Target, large ribosomal subunit protein bL27: MAHKKGQGSVKNGRDSKPKRRGVKIYGGQAVKQSGIIVVQCGTKYAPGRFVRRASNDFLYATTAGKVYFDQGGKRVNVTPDDATVTTV

Starting nanobody: QVQLQESGGGLVQAGGSLRLSCAASGQTFSISYMGWFRQAPGKEREFVALIRLRSGKTYYADSVQGRFTISRDNAETTVYLQMNSLKPEDTAVYYCAAYEADASGIIIDRQYWGQGTQVTVSS

Backbone model:
Amino acid sequence: MAHKKGQGSVKNGRDSKPKRRGVKIYGGQAVKQSGIIVVQCGTKYAPGRFVRRASNDFLYATTAGKVYFDQGGKRVNVTPDDATVTTV
Amino acid sequence: QVQLQESGGGLVQAGGSLRLSCAASGQTFSISYMGWFRQAPGKEREFVALIRLRSGKTYYADSVQGRFTISRDNAETTVYLQMNSLKPEDTAVYYCAAYEADASGIIIDRQYWGQGTQVTVSS
Repeated sequence: MAHKKGQGSVKNGRDSKPKRRGVKIYGGQAVKQSGIIVVQCGTKYAPGRFVRRASNDFLYATTAGKVYFDQGGKRVNVTPDDATVTTV
Repeated sequence: QVQLQESGGGLVQAGGSLRLSCAASGQTFSISYMGWFRQAPGKEREFVALIRLRSGKTYYADSVQGRFTISRDNAETTVYLQMNSLKPEDTAVYYCAAYEADASGIIIDRQYWGQGTQVTVSS
């Protein structure tokens, strides 16, 4: 009598469908210079490239561009619209 | 969709006071936050104050804490910045900003900006 193994490997293969995961939430959003990106209580998100912390409660862009997240979604960054922009 | 109009800027002596106003018009029902940024010549634009319109919760830069007060009218379409104990380093163009929040209420979805009003503090 053989062990009844679950056929979970089939379900696992389908679980990689990415359509609903992640990208629509925060990536690619346009911001203007000094645009606020996140309002939070405390330091839940960290400032990254072209982002500054105005207080413990929120982050804003230092230049116009597109928002992206890294470090598992915990760091907020901006890709500048103008490629000549450097860290201010 | 949303237009912002600042007023109330001008020339004032150090130690003096000034009150800025920002009126929002258009599709204002979706605005969650309003506030002020400022930019001095040769410097980057910096945060000054923010208010969450529905709750009245306020946020201030450390450099203005205790001297400036942001408030809103009852219709939640106009915000004010009362600036007391003004210093020459407060000289800047002051910009009104308004923000829509996403469905979670944390991530800002859209932003709007006024054209700015000059504040000059002479010593």

The site centred on a hydrophobic loop of the target, I36 to V39, and the nearby strand residue F58. The nanobody's CDR3 lay along that loop, with I106 and I108 forming backbone hydrogen bonds to target V39 and I37. Binder Y33 in CDR1 met target V39, while CDR2 and framework residues covered target S34, I36 and F58. Numbering runs sequentially along each chain and follows no antibody scheme.

All structures here were predicted, and every outcome reflects a computed score of the interface, not a measurement.

## Round 1: Y33W

Y33W in CDR1 scored below the starting design, which remained the current lead. The tyrosine had rested against target V39, and with tryptophan the complex could not be placed reliably. The larger ring may have fitted poorly there, though no dependable contacts were available to confirm it.

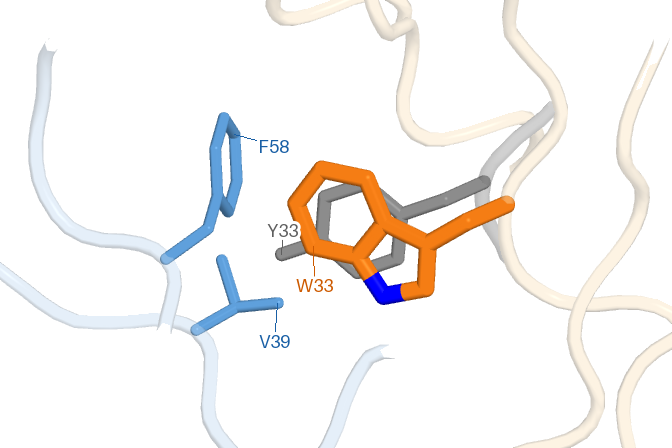
Y33W beside target V39 and F58, with the old side chain in gray, the new one in orange and target residues in blue. Only one of the repeated predictions is pictured each time, with dashes for its possible hydrogen bonds; the discussion ignores those that don't recur across predictions.

## Round 2: Y99F and I106S

With Y99F and I106S in CDR3, the modelled interaction became much stronger, and both changes were carried forward. F99 stayed against target I36 but lost the tyrosine's contact with G35. S106 kept the backbone pairing with target V39 and added another hydrogen bond to that residue's backbone. Binder I107 also reached target Y45, while binder F37 left target S34.

Removing a hydroxyl beside a hydrophobic residue could have helped, as could the extra hydrogen bond. Neither change was tested alone.

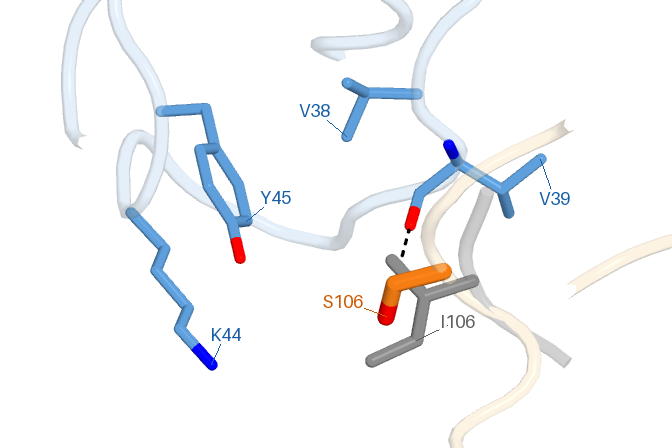
I106S with target V38, V39, K44 and Y45.

## Round 3: G105W, I107R and D109Q

Together, G105W, I107R and D109Q underperformed the current lead in silico by a wide margin. In the lead's CDR3, G105 had grazed target V39, I107 had sat among target Y26, Y45 and F69, and D109 had formed a salt bridge with target K24. The variant had no trustworthy binding geometry. Putting a charge into that aromatic cluster was a plausible cause, but so were the added bulk at 105 and the removal of the acid.

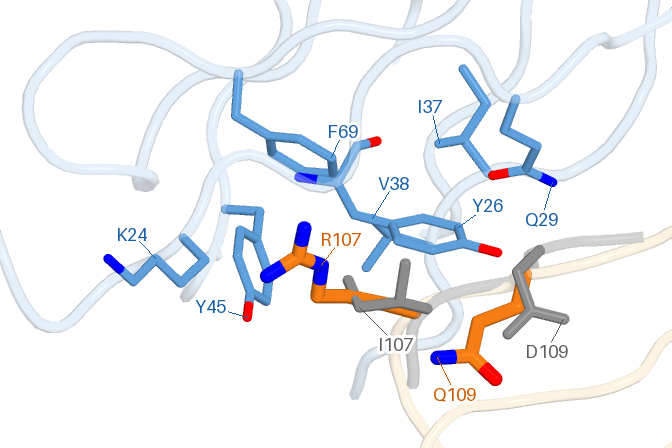
I107R and D109Q among target K24, Y26, Q29, Y45 and F69.

## Round 4: Q111M

Q111M, late in CDR3, was far inferior by the score. The glutamine had lain against target V31, and the methionine variant could not be docked with confidence. Methionine would ordinarily suit a valine neighbour, so that contact did not explain the result. The polar amide may have mattered.

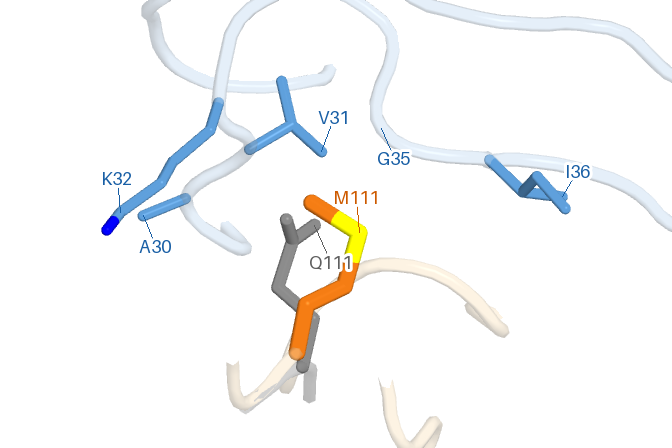
Q111M laid onto the earlier design's pose, near target V31, K32 and G35.

## Round 5: L50Y and G105F

Pairing L50Y in CDR2 with G105F in CDR3 weakened the modelled interaction. L50 had touched target I36 and F58, whereas Y50 met V39 and F58, and the binder shifted. Binder R45 lost its hold on target S34, and binder Y59 left target F58. New contacts with target N56, C41 and V39 apparently did not compensate. F105, like the glycine, only brushed target V39, which made the tyrosine the likelier cause of the shift, although it was not isolated.

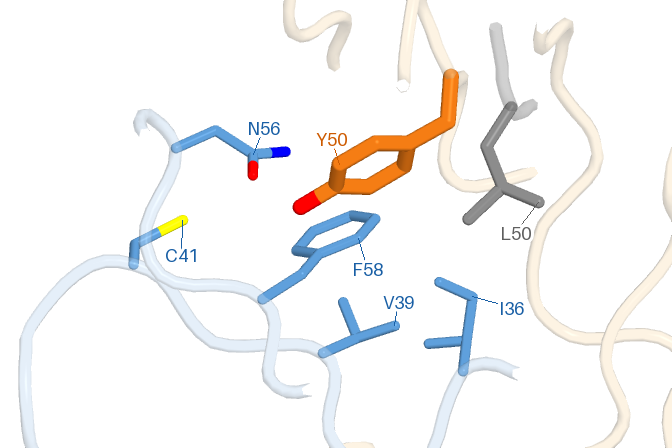
L50Y with target I36, V39, C41, N56 and F58.

## Round 6: Y59W

Y59W in CDR2 scored far below the current lead. The tyrosine had covered target V39 and F58, and its replacement left the placement of the binder uncertain. An indole can suit such a hydrophobic patch, so the old contacts offered no clear explanation.

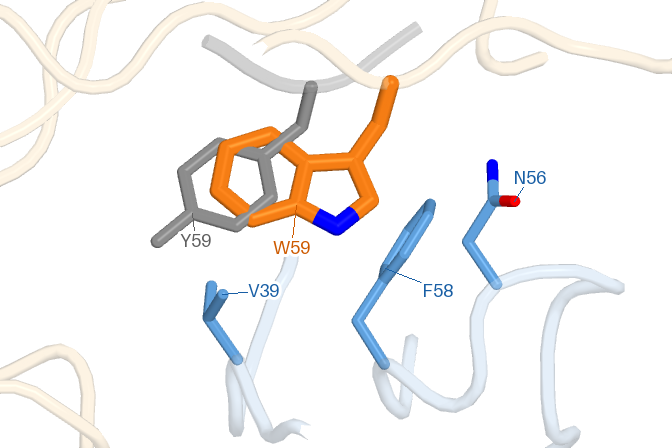
Y59W beside target V39, N56 and F58.

## Round 7: Y59W, S106I and I107V

The combination of Y59W, S106I and I107V greatly outperformed the current lead in silico and replaced it. W59 kept target V39 and F58 and extended to N56. Restoring I106 gave up the serine's extra hydrogen bond, preserved the backbone pairing with target V39 and added contact with Y45. V107 held target Y26 and Y45 but no longer reached F69. In the framework, F37 regained target S34, and R45 rearranged its hydrogen bonds to engage both Q33 and S34.

Since Y59W alone had scored so poorly, its effect evidently depended on the CDR3 sequence. The lead now differed from the start by Y59W, Y99F and I107V.

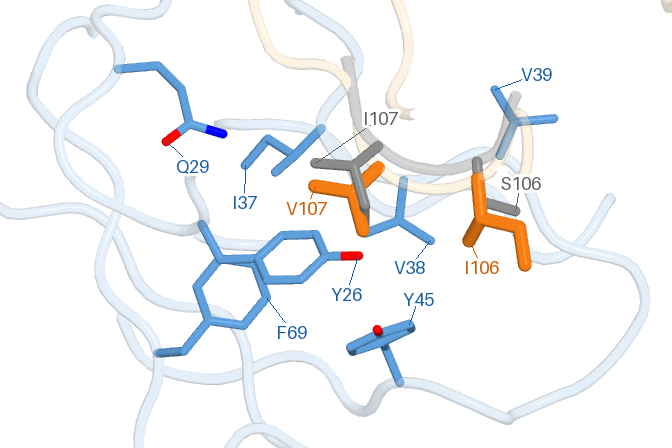
I107V and S106I among target Y26, V38, V39, Y45 and F69.

## Round 8: D109W

D109W in CDR3 scored about level with the current lead and was not kept. In this lead the aspartate made only glancing contact with target I25 and Q29, and tryptophan merely skimmed Q29. The position appeared to lie at the rim, where a large ring found room but little to grip.

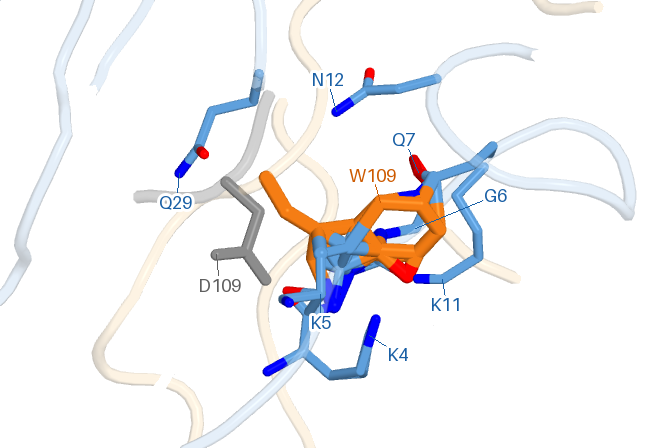
D109W with target Q29 and N-terminal residues including K4, Q7 and N12.

## Round 9: V107I

The reversion V107I made the modelled interaction much weaker. Valine had nestled against target Y26 and Y45, and one extra methylene left no reliable model of the complex. This isolated the value of valine in the current lead. Isoleucine had been accommodated in earlier leads bearing Y59, but both designs combining it with W59 scored poorly, suggesting that the two positions were coupled.

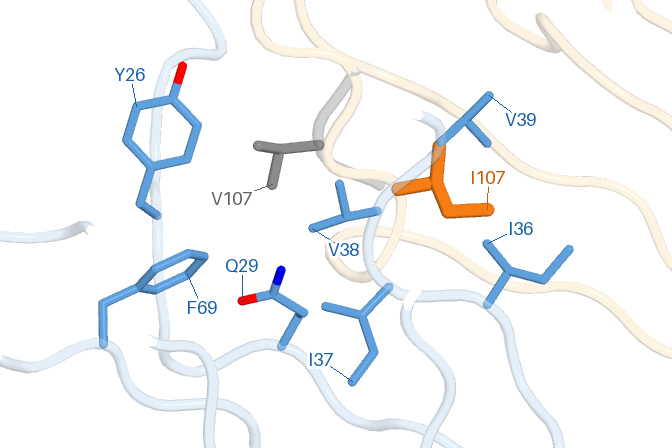
V107I laid onto the earlier design's pose, near target Y26, I37, V38 and F69.

## Round 10: L50P, G105S and Q111W

A variant carrying L50P, G105S and Q111W was far inferior to the current lead by the score. L50 had bridged target I36 and F58, G105 had lightly touched target V39, and Q111 had contacted target V31 while hydrogen bonding to the K32 backbone. No dependable arrangement emerged afterwards. Proline may have disturbed the binder's backbone, and tryptophan removed the glutamine's amide, but the three effects could not be separated.

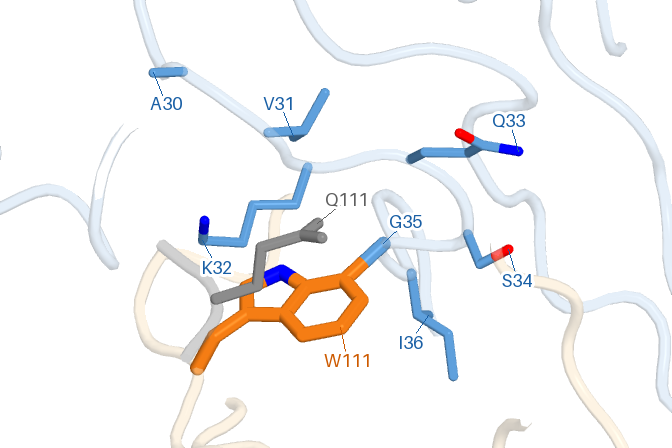
Q111W beside the target stretch from A30 to I36.

## Round 11: D109L

D109L scored above the current lead and was carried forward. Leucine retained the aspartate's marginal contacts with target I25 and Q29 and added an equally light one with Y26. A medium-sized nonpolar side chain plausibly suited this partly hydrophobic edge better than a carboxylate did, although such faint contacts explained the gain only in part.

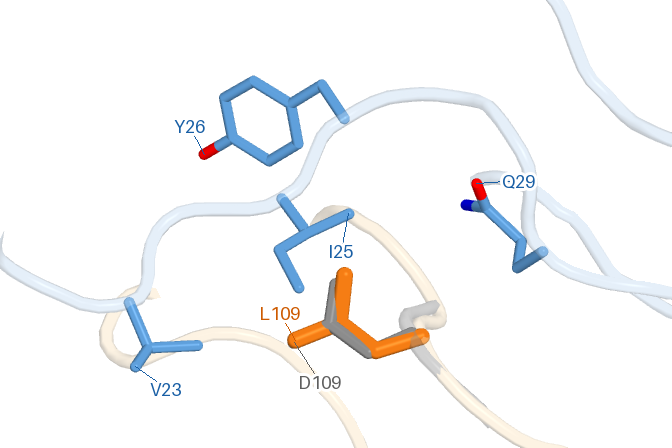
D109L with target V23, I25, Y26 and Q29.

## Round 12: L50W

L50W underperformed heavily in silico. Tryptophan kept the leucine's contacts with target I36 and F58 and added V39, which binder I108 also reached. However, binder F47 lost both I36 and F58, and binder W59 traded target V39 for N56. The large ring seemed to gain its surface by displacing neighbours that had already fitted well.

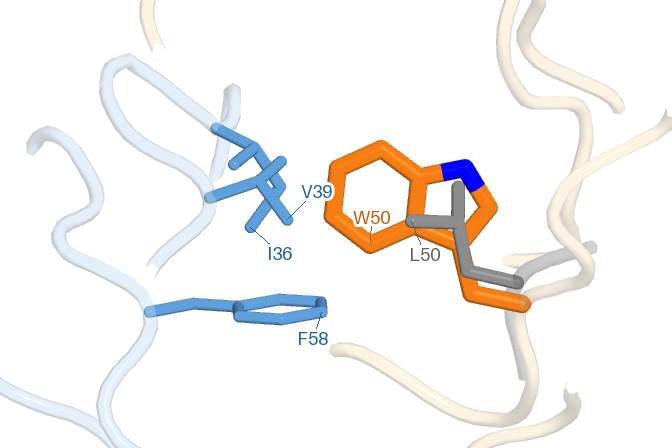
L50W against target I36, V39 and F58.

## Round 13: W59Y and L109S

With W59Y and L109S, the design scored below the current lead. Y59 met target V39 and F58 just as the tryptophan had, while S109 lost the leucine's light contacts with target I25 and Y26 and only grazed Q29. Both changes reduced nonpolar surface, and either could have accounted for the decline.

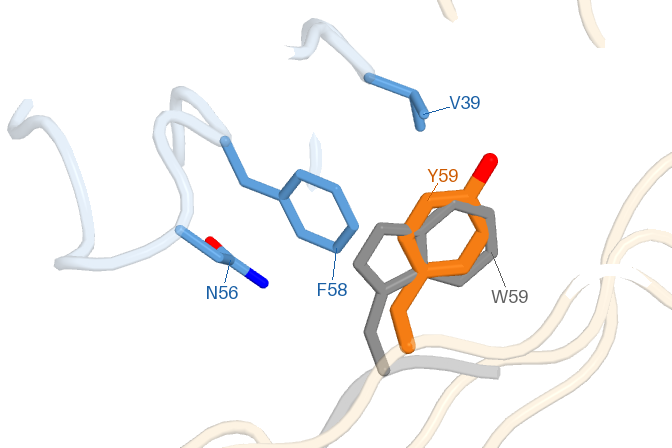
W59Y beside target V39, N56 and F58.

## Round 14: L50Y and F99V

The modelled interaction became far weaker with L50Y and F99V. Binder L50 and F99 had both pressed against target I36, with L50 also reaching F58, and the variant could not be positioned convincingly. Enlarging one side chain while shrinking the other may have spoiled the fit around target I36.

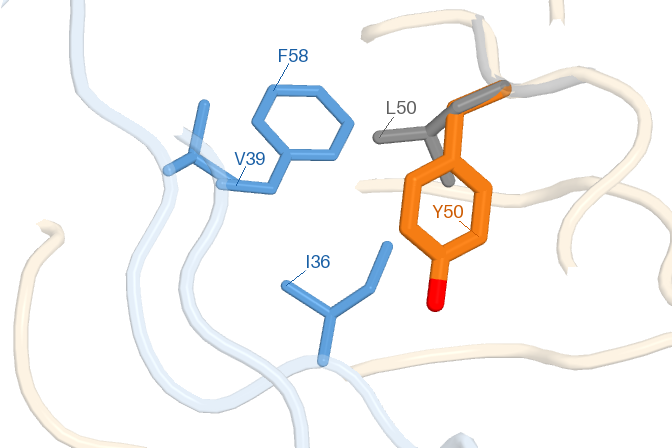
L50Y laid onto the earlier design's pose, with target I36, V39 and F58.

## Round 15: Y33T and I106P

Y33T combined with I106P scored far below the current lead. T33 lost the tyrosine's contact with target V39 and found no consistent partner. P106 touched target V38 and Q40 as well as Y45, and it kept a backbone hydrogen bond to V39, presumably through its carbonyl because proline has no amide hydrogen. Binder R45 exchanged its hydrogen bonds with target Q33 and S34 for a backbone bond to S34, while binder E44 took up Q33. The missing aromatic ring or a stiffened CDR3 may have outweighed the added contacts.

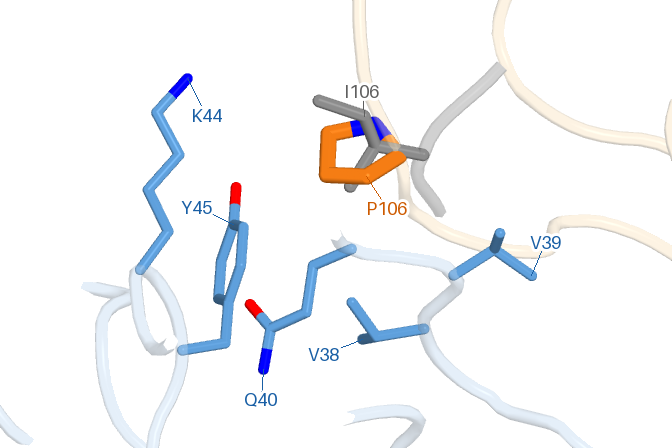
I106P with target V38, V39, Q40, K44 and Y45.

## Round 16: I108G and L109N

I108G with L109N was greatly inferior by the score. I108 had lain against target I36 and I37, with its backbone hydrogen bonded to I37 and Q29, whereas L109 had only skirted the target. The variant yielded no credible complex. Glycine removed a hydrophobic anchor and probably loosened the paired backbone, though the asparagine may have contributed.

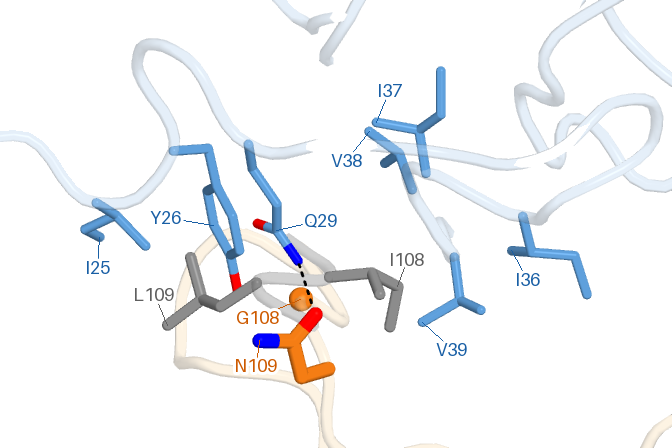
I108G and L109N among target I25, Y26, Q29, I36 and I37.

## The final design and what the predictions favored

The best design was the round 11 lead, carrying Y59W, Y99F, I107V and D109L. It scored far above the start, and its interface was predicted with confidence.

Final nanobody: QVQLQESGGGLVQAGGSLRLSCAASGQTFSISYMGWFRQAPGKEREFVALIRLRSGKTWYADSVQGRFTISRDNAETTVYLQMNSLKPEDTAVYYCAAFEADASGIVILRQYWGQGTQVTVSS

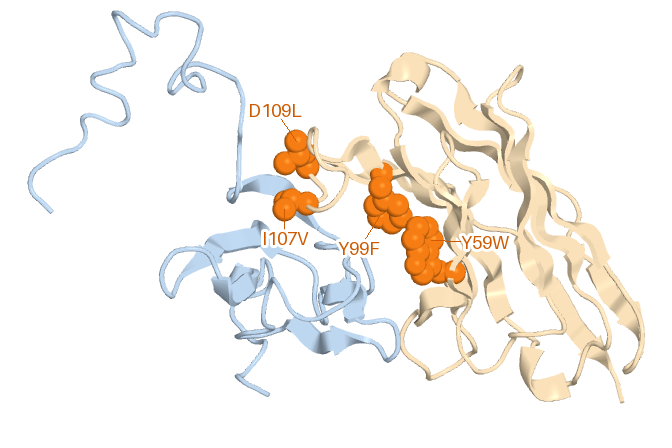
The whole final complex, with the target in pale blue, the binder in pale orange and side chains that differ from the start as orange spheres.

The predictions favored a CDR3 whose backbone paired with target V39 and I37 through binder positions 106 and 108. The best arrangement had isoleucine at both, with a compact V107 against target Y26 and Y45. Tryptophan at binder 59 scored well only in designs that also had V107.

Around target I36, V39 and F58, the preferred binder surface combined leucine at 50 with aromatic rings at 33, 47, 59 and 99. At the edges, the predictions favored leucine at 109 and glutamine at 111. Binder R45, D62 and D102 supplied hydrogen bonds, and F37 and W113 added packing, but these and F47 were never varied.

The single changes to avoid were tryptophan at 33 or 50, methionine at 111, and isoleucine at 107 alongside W59. Tyrosine at 50, proline at 50 or 106, arginine at 107, and small residues at 33, 99 or 108 also warranted caution, though they were tested only in combinations.